A binder for this site has to cover a long, oily stretch of helical surface while accommodating the charged side chains scattered along it. Burying the hydrocarbon is generally favorable, but burying a charge without a partner is costly. The target was a YhcG N-terminal domain-containing protein from Clostridium, possibly just one domain of it, and the binder was a 93-residue minibinder. All structures were models, and all effects on binding were computed from them rather than measured.

Target sequence: MSNLINNENINFLYKEIVKAIDNSKRNVVTAVNSEMVILYWNIGKIIKTEILQSEKAEYGKSVISDLSKDLTKEYGKGYSQRNLFNMVKFFETFHDE

Starting binder: LKKYIKEINKGLDILEEQVDSDPDLSKKSKKKFEKILKDARKRLKEIAKEDTDDPKKYRKVLWKLIKALIDLTKKFSAFSKEVQKEIEEKRKQ

Predicted starting complex, target first:
């Protein structure tokens, strides 16, 4: 159930990116939101490419856990290990771009 | 590491142009956004200078980059909400 919900959320996010690109020339709110989604994608790209692929899987999970703890201290809730892996999953789903 | 920053800066340049040219935003909001981007670009530029071949230092620099991007995402979220309220108030008045 949760995996199916995550896949539907990822597809929804992709459609929001496309919609934001189409609207960005006319609407500042949409343009800012589009760039937020692009930043989210880039974070996932960096984590996957530079941290998870360049290290053993076991060490990669430890690095993500440490990052989550550090971000939670600084910025509060919303930077759980699950959220960071969701960013990676988003990148993996849409890496064709 | 510089390739990531280059791509990120391209997106920021496009967004900056769209914000600067928007006729409905107040000068105050445009100035606030300009400061957000200026601070972000300064932080990204300093991170790019720290790029290194040393694996331990490189990992630390990647950590700084990820934190910078997350911080920027939060600032964009806050700015987007402020601008949405500003636009809604103008439509009612």
């Amino acid at each position: 159930m949760s995996n199916l919900i995550n896949n539907e959320n990822i597809n929804f996010l992709y459609k929001e990116i496309v919609k934001a690109i189409d609207n960005s020339k006319r609407n500042v709110v949409t343009a800012v939101n589009s760039e937020m989604v692009i930043l989210y994608w880039n974070i996932g790209k960096i984590i996957k490419t530079e941290i998870l692929q360049s290290e053993k899987a076991e060490y990669g999970k430890s690095v993500i856990s440490d990052l989550s703890k550090d971000l939670t201290k600084e910025y509060g809730k919303g930077y759980s290990q699950r959220n960071l892996f969701n960013m990676v999953k988003f990148f993996e789903t849409f890496h064709d771009e | 590491l510089k390739k990531y920053i280059k791509e990120i800066n391209k997106g920021l340049d496009i967004l900056e142009e769209q914000v600067d040219s928007d006729p409905d935003l107040s000068k105050k909001s445009k100035k606030k956004f300009e400061k957000i981007l200026k601070d972000a670009r300064k932080r990204l530029k300093e991170i790019a200078k720290e790029d290194t071949d040393d694996p331990k230092k490189y990992r630390k620099v990647l950590w700084k980059l990820i934190k910078a991007l997350i911080d920027l995402t939060k600032k964009f979220s806050a700015f987007s909400k402020e601008v949405q309220k500003e636009i809604e108030e103008k439509r009612k008045q």

The binder met the target mainly through its first and third helices. Each design below was made from, and compared with, the best one so far, called the parent.

When Y4H and T73I were introduced, what followed was tighter predicted binding. In helix 1, histidine kept tyrosine's packing against target K45, I46 and E50, along with the hydrogen bond to E50. In helix 3, threonine had touched target M36, whereas isoleucine reached L39 and Y40. Trading a hydroxyl for hydrocarbon plausibly suited that greasy patch, although neither change was tested alone. Both were carried forward.

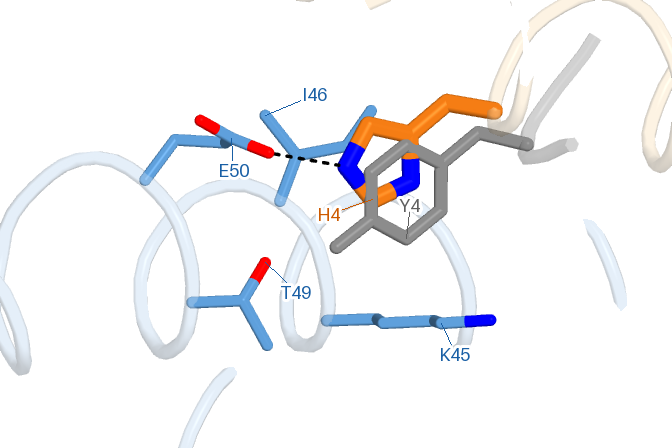
Y4H beside target K45, I46 and E50, with the old side chain gray, the new one orange and target residues blue. Only one of the repeated predictions is pictured each time, with dashes for its possible hydrogen bonds; the text goes by what most predictions agree on, which may be fewer bonds.

Introduced into the new parent, I73H, F76L and V83L produced no net change in predicted binding. Histidine swapped target L39 and Y40 for M36, and the smaller leucine at 76 kept target V32, E35 and M36 but lost L39. L83 added target V28 to its contact with V29, perhaps offsetting those losses. The parent stayed.

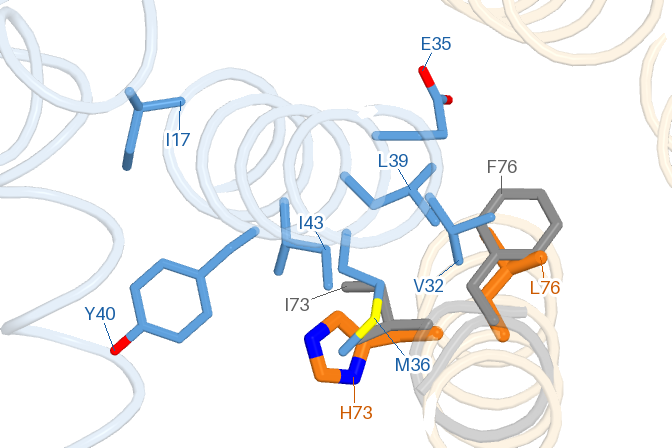
F76L and I73H near target V32, M36, L39 and Y40.

For the Q18V and I66W variant, the computed result was weaker binding. Valine kept target A31 and added R26, while tryptophan extended isoleucine's packing on target I46 and L67 to I47 and I51. The added contacts did not explain the loss, though a bulky ring may have fitted poorly between the target's helices.

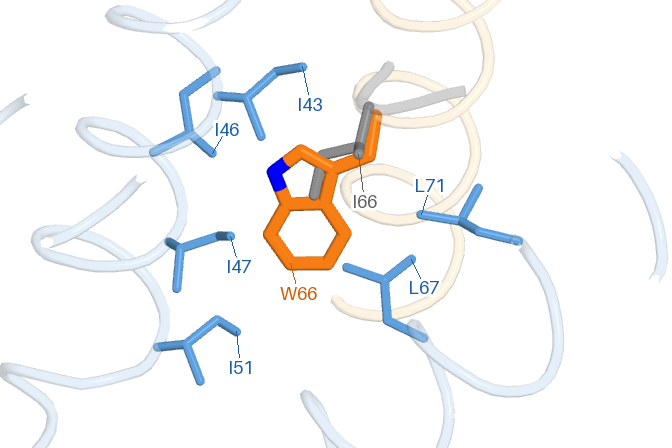
I66W among target I46, I47, I51 and L67.

With E7Q, W63N and L65I, predicted binding held steady. The salt bridge from position 7 to target K45 became a hydrogen bond, and position 65 stayed on target I46. Asparagine gave up tryptophan's broad cover of target V63, D66, L67 and D70, leaving only glancing contacts. That apparently cost little in this combination, but the parent was retained.

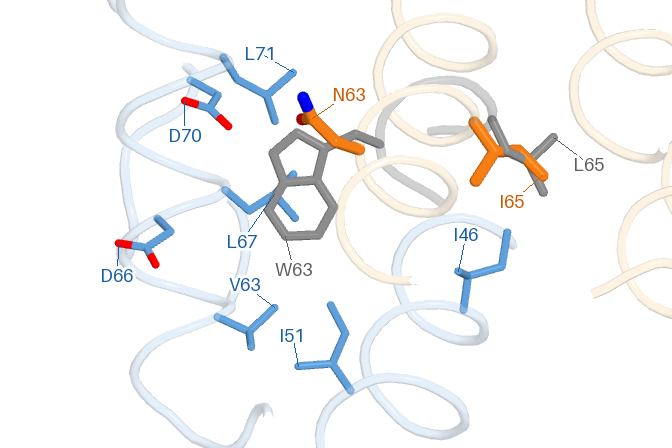
W63N and L65I near target I46, V63, L67 and D70.

Together, K67E, D71S and F76Y produced a loss in predicted binding. The binder's K67 had formed salt bridges with target D70 and E74, and glutamate removed them while bringing a like charge. Serine lost the hydrogen bond to target Y75, whereas tyrosine kept phenylalanine's neighbors. The charge reversal was a plausible culprit, though helix 1 also lost packing.

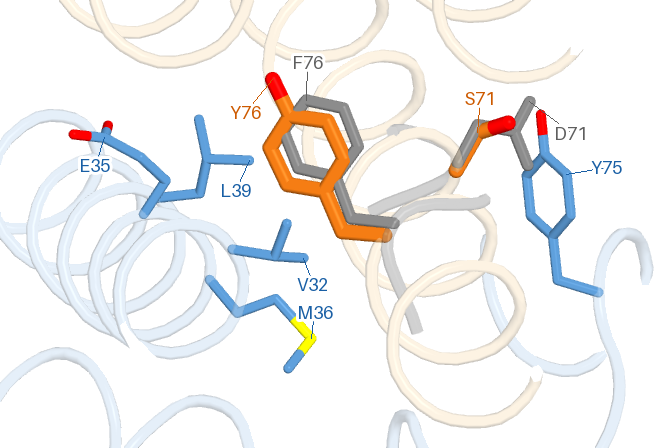
F76Y and D71S with target V32, E35, M36, L39 and Y75.

The design carrying L12Q, R59W and I66P came out below the parent in modelled binding. Glutamine added a hydrogen bond to target E35, and tryptophan kept target V63 while gaining Y59. Proline held target I46 but lost L67. Since proline cannot donate a backbone hydrogen bond, it may also have strained helix 3.

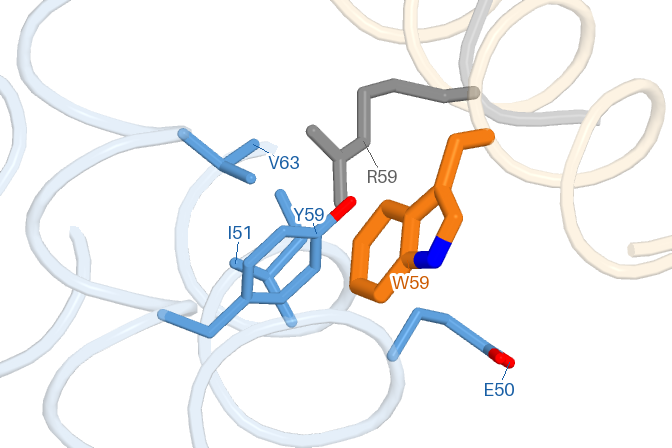
R59W beside target Y59 and V63.

Introducing R59A and I73V led to looser predicted binding. Alanine no longer reached target V63, and the binder's W63 lost that contact too. Valine still touched target L39 and Y40 and added M36, so the clearer damage lay around position 59, although the two effects could not be separated.

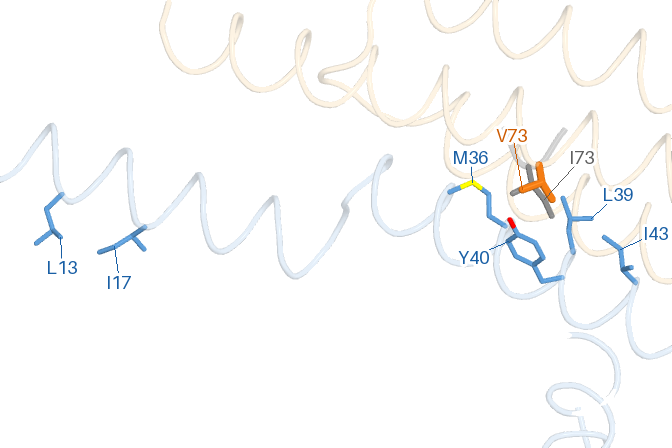
I73V against target M36, L39 and Y40.

Added to the parent, L65Y, D71K and I73K made no net difference to computed binding and were not kept. Tyrosine stayed on target I46, while K71 lost aspartate's hold on target Y75. K73 lay against target M36 and L39, suggesting that lysine's hydrocarbon stem could partly stand in for isoleucine.

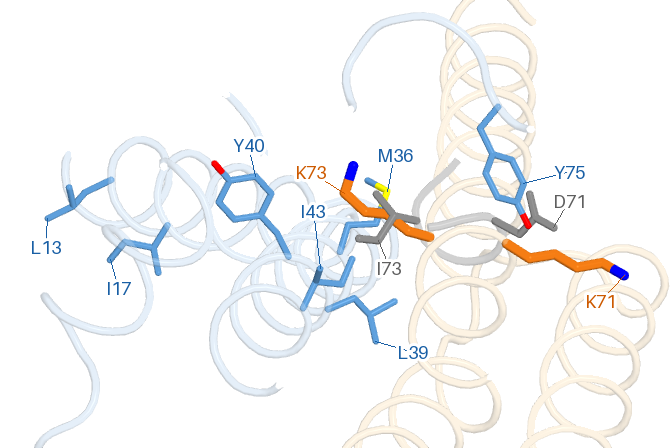
I73K and D71K near target M36, L39 and Y75.

For L12A with L69R, the prediction was a loss of affinity. Alanine only grazed target E35, where leucine had packed, and other helix 1 contacts fell away. Arginine spread from target I43 onto N42 and I46, but placing a charge against those isoleucines without an acidic partner was probably unfavorable.

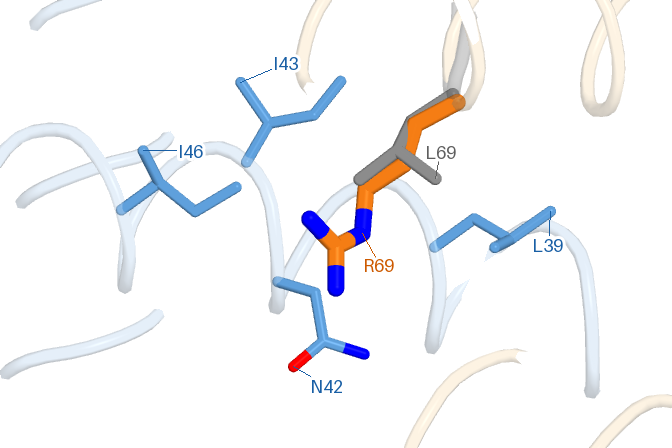
L69R beside target N42, I43 and I46.

When I66V, K67L and S80N went in, predicted binding weakened. Valine lost target L67, and leucine kept lysine's packing on target L71 and Y75 but could not form its salt bridges. Asparagine preserved the hydrogen bond to target N33 and added one to the backbone of V29, which seemingly did not make up for losses elsewhere.

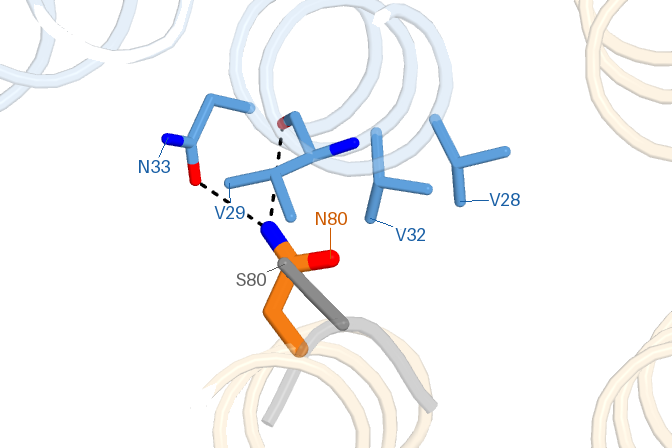
S80N near target V29, V32 and N33.

E7N, R59S and F79N also lowered predicted binding. Each shortened a side chain and gave up an interaction: the salt bridge to target K45, the packing on target V63 and the packing on target V32, respectively. A small amide would be a poor substitute for a phenyl ring against valine, but any of these could have contributed.

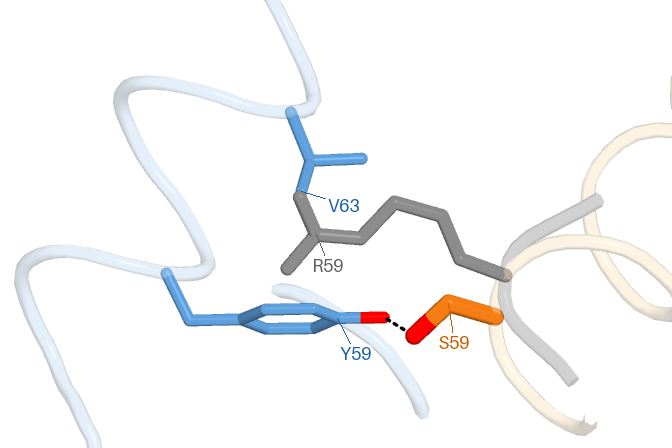
R59S near target Y59 and V63.

Binding of the D22V, I66V and F76I variant was computed to fall short of the parent's. In the binder's loop, V22 still packed on target V28 but lost the hydrogen bond to its backbone. V66 lost target I46, and I76 lost target L39. Leucine at 76 had also lost L39 without a net penalty, so that contact alone was an unlikely explanation.

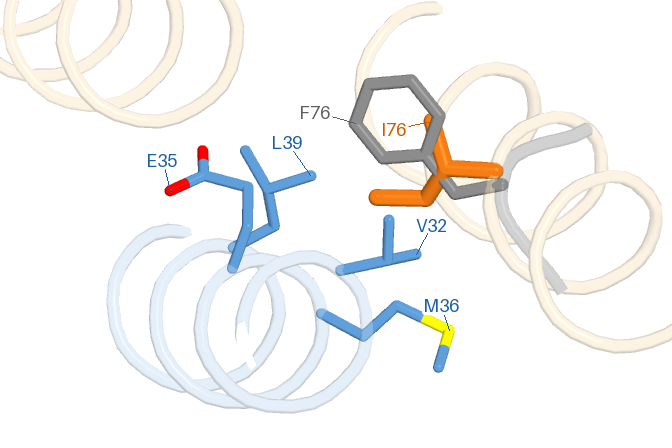
F76I against target V32, E35, M36 and L39.

With R59Q, L62I and I70A, the models gave tighter binding. Glutamine moved from target V63 to Y59, and isoleucine at 62 added target I46 and I51 to leucine's contact with E50. Alanine exchanged target L71 for Y75 while keeping Y79, and the binder's I66 picked up L71. A smaller residue beside the tyrosines may have let helix 3 settle more comfortably. All three changes entered the parent.

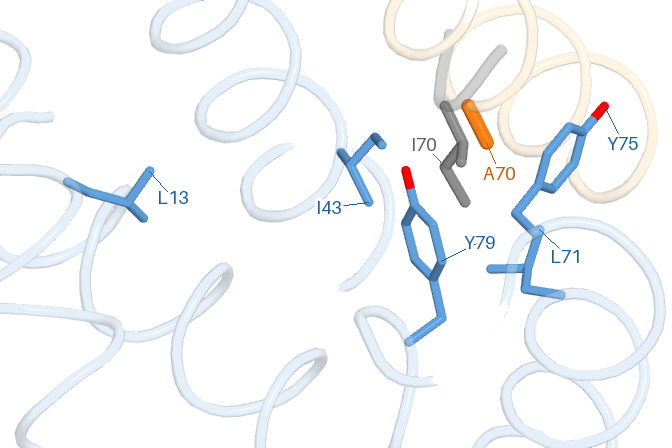
I70A near target L71, Y75 and Y79.

In that parent, G11S, D20L and K90L produced a gain in predicted binding. Serine donated a hydrogen bond to target E35, which glycine had only brushed. Leucine at 90 packed on target I21, where lysine had made no lasting contact, while position 20 stayed clear of the target. Polar and oily groups each finding a suitable partner could explain the gain, and all three were kept.

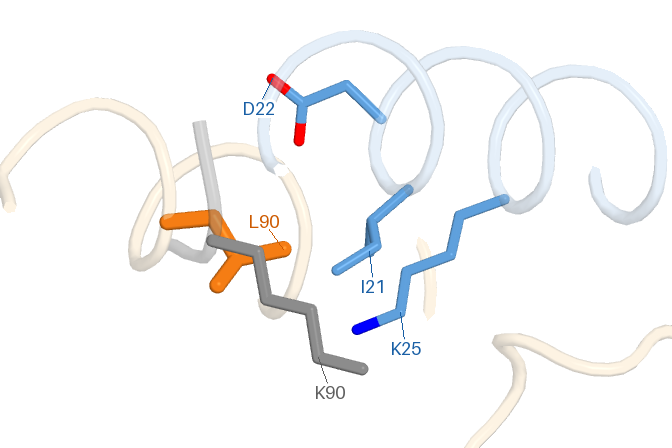
K90L near target I21, D22 and K25, with the old binder laid onto the new pose.

For K85Q and R91N, the computed result was parity, leaving the parent in place. Position 85 had no stable contact either way. Asparagine gave up arginine's salt bridge to target D22 but also removed a positive charge near target R26, so the lost attraction and repulsion may have cancelled.

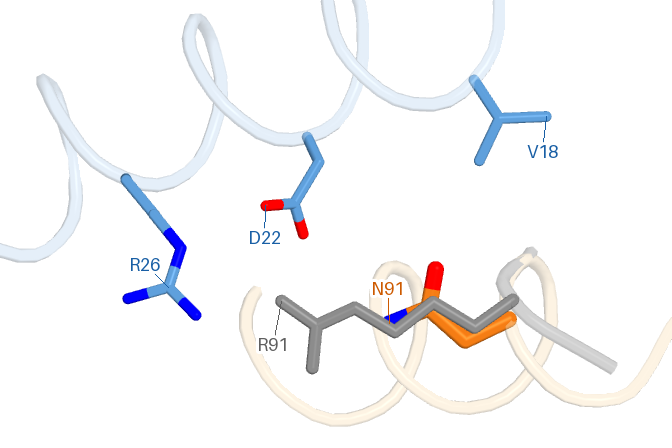
R91N near target V18, D22 and R26.

Introducing Y58R and Q59R left predicted binding steady, and neither was adopted. R58 replaced tyrosine's hydrogen bond and packing at target E50 with a salt bridge, apparently a fair exchange. R59 packed and hydrogen bonded with target Y59, which glutamine no longer reliably touched in this parent.

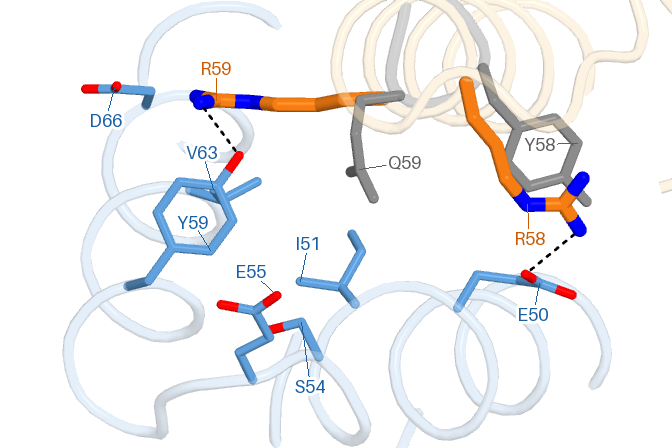
Q59R and Y58R near target E50 and Y59.

Paired with A78S, Q59R produced no net change in expected binding. Arginine again lay against target Y59, while neither residue at 78 engaged the target. This suggested that arginine and glutamine were roughly interchangeable at 59, and the parent kept glutamine.

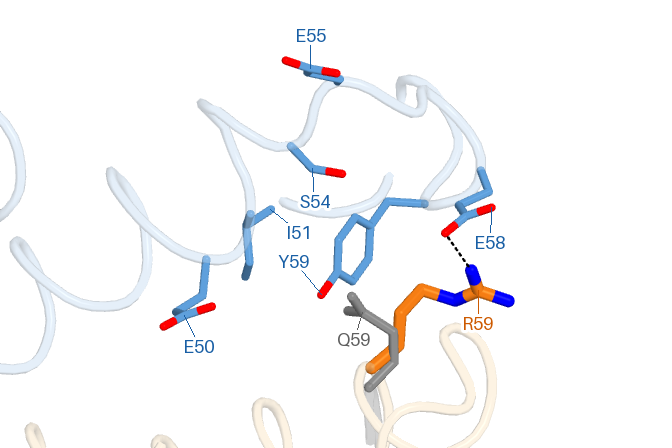
Q59R near target E55, E58 and Y59.

For the S11H, I66G and K67F variant, the prediction was a large loss in binding. Histidine dropped the hydrogen bond to target E35. Glycine, a poor helix former, gave up nearly all of isoleucine's packing on target I46, L67 and L71. Phenylalanine lay against target D70 and E74 without pairing with their charges. Removing neighboring oily and ionic anchors together probably accounted for much of the drop.

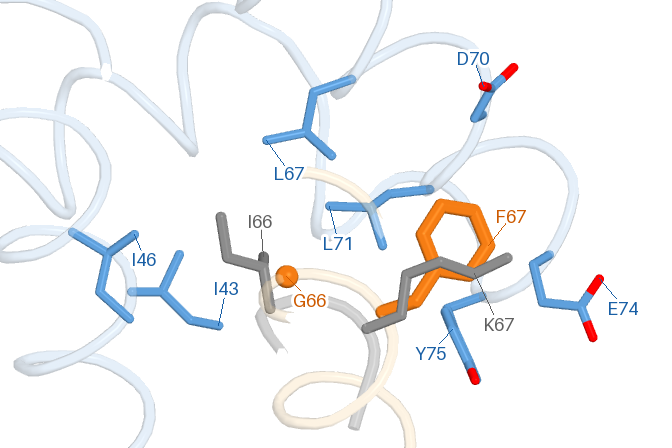
K67F and I66G near target I46, L67, D70, L71 and E74.

When Y58V, S80T and Q93A were introduced, predicted binding loosened. Valine lost contact with target E50, and threonine traded serine's hydrogen bond to target N33 for packing on V29 and V32. Position 93 had scarcely touched target Y14 even before it became alanine, so the lost hydrogen bonds seemed the likelier cause.

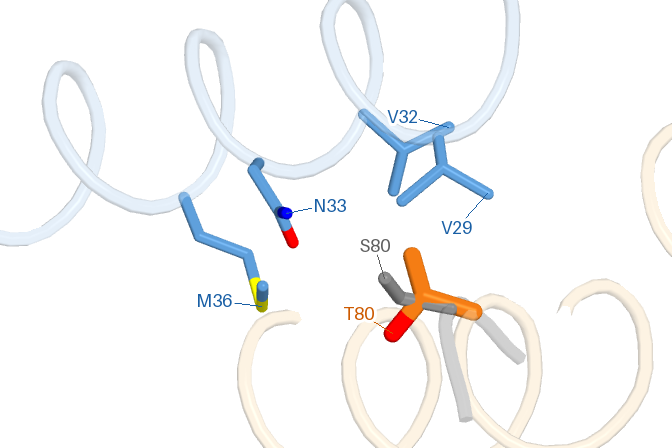
S80T beside target V29, V32 and N33.

The best design overall carried Y4H, G11S, D20L, R59Q, L62I, I70A, T73I and K90L. It was predicted to bind far better than the starting binder, with a confidently modelled interface.

Best sequence: LKKHIKEINKSLDILEEQVLSDPDLSKKSKKKFEKILKDARKRLKEIAKEDTDDPKKYQKVIWKLIKALADLIKKFSAFSKEVQKEIEELRKQ

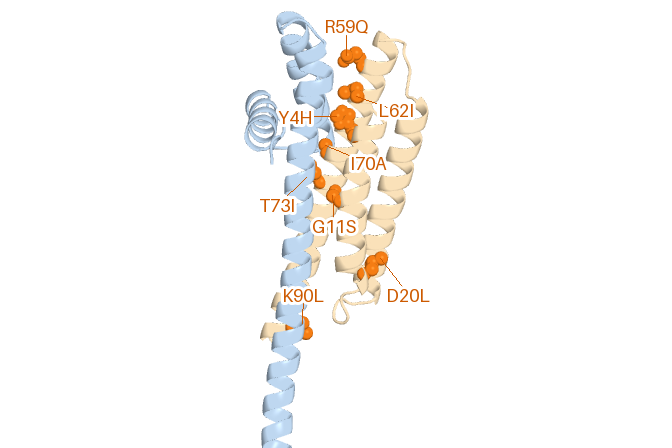
The whole final complex, with the target pale blue, the binder pale orange and side chains that differ from the start as orange spheres.

Because changes came in groups, the lessons for single positions were inferences. The predictions favored a hydrophobic strip along helix 3: isoleucine at 62 against target I51, isoleucine at 66 against target I46, L67 and L71, and leucine at 69 against target I43. The strip continued with a small residue at 70, isoleucine at 73, phenylalanines at 76 and 79 over target V32, and leucine at 90 on target I21. Every design that altered position 66, whether to something larger or smaller, fared worse, while 63, 65 and 73 appeared more forgiving.

Around that strip, the predictions favored matched polar partners: lysine at 67 for target D70 and E74, serine at 11 for target E35, serine at 80 for target N33, and hydrogen bond donors at 4 and 58 for target E50. They argued against proline or glycine at 66, losing the positive charge at 67, an unpaired charge at 69 and very short side chains at 59. Extra contacts were not enough by themselves, as several designs gained them and were still predicted to bind less well.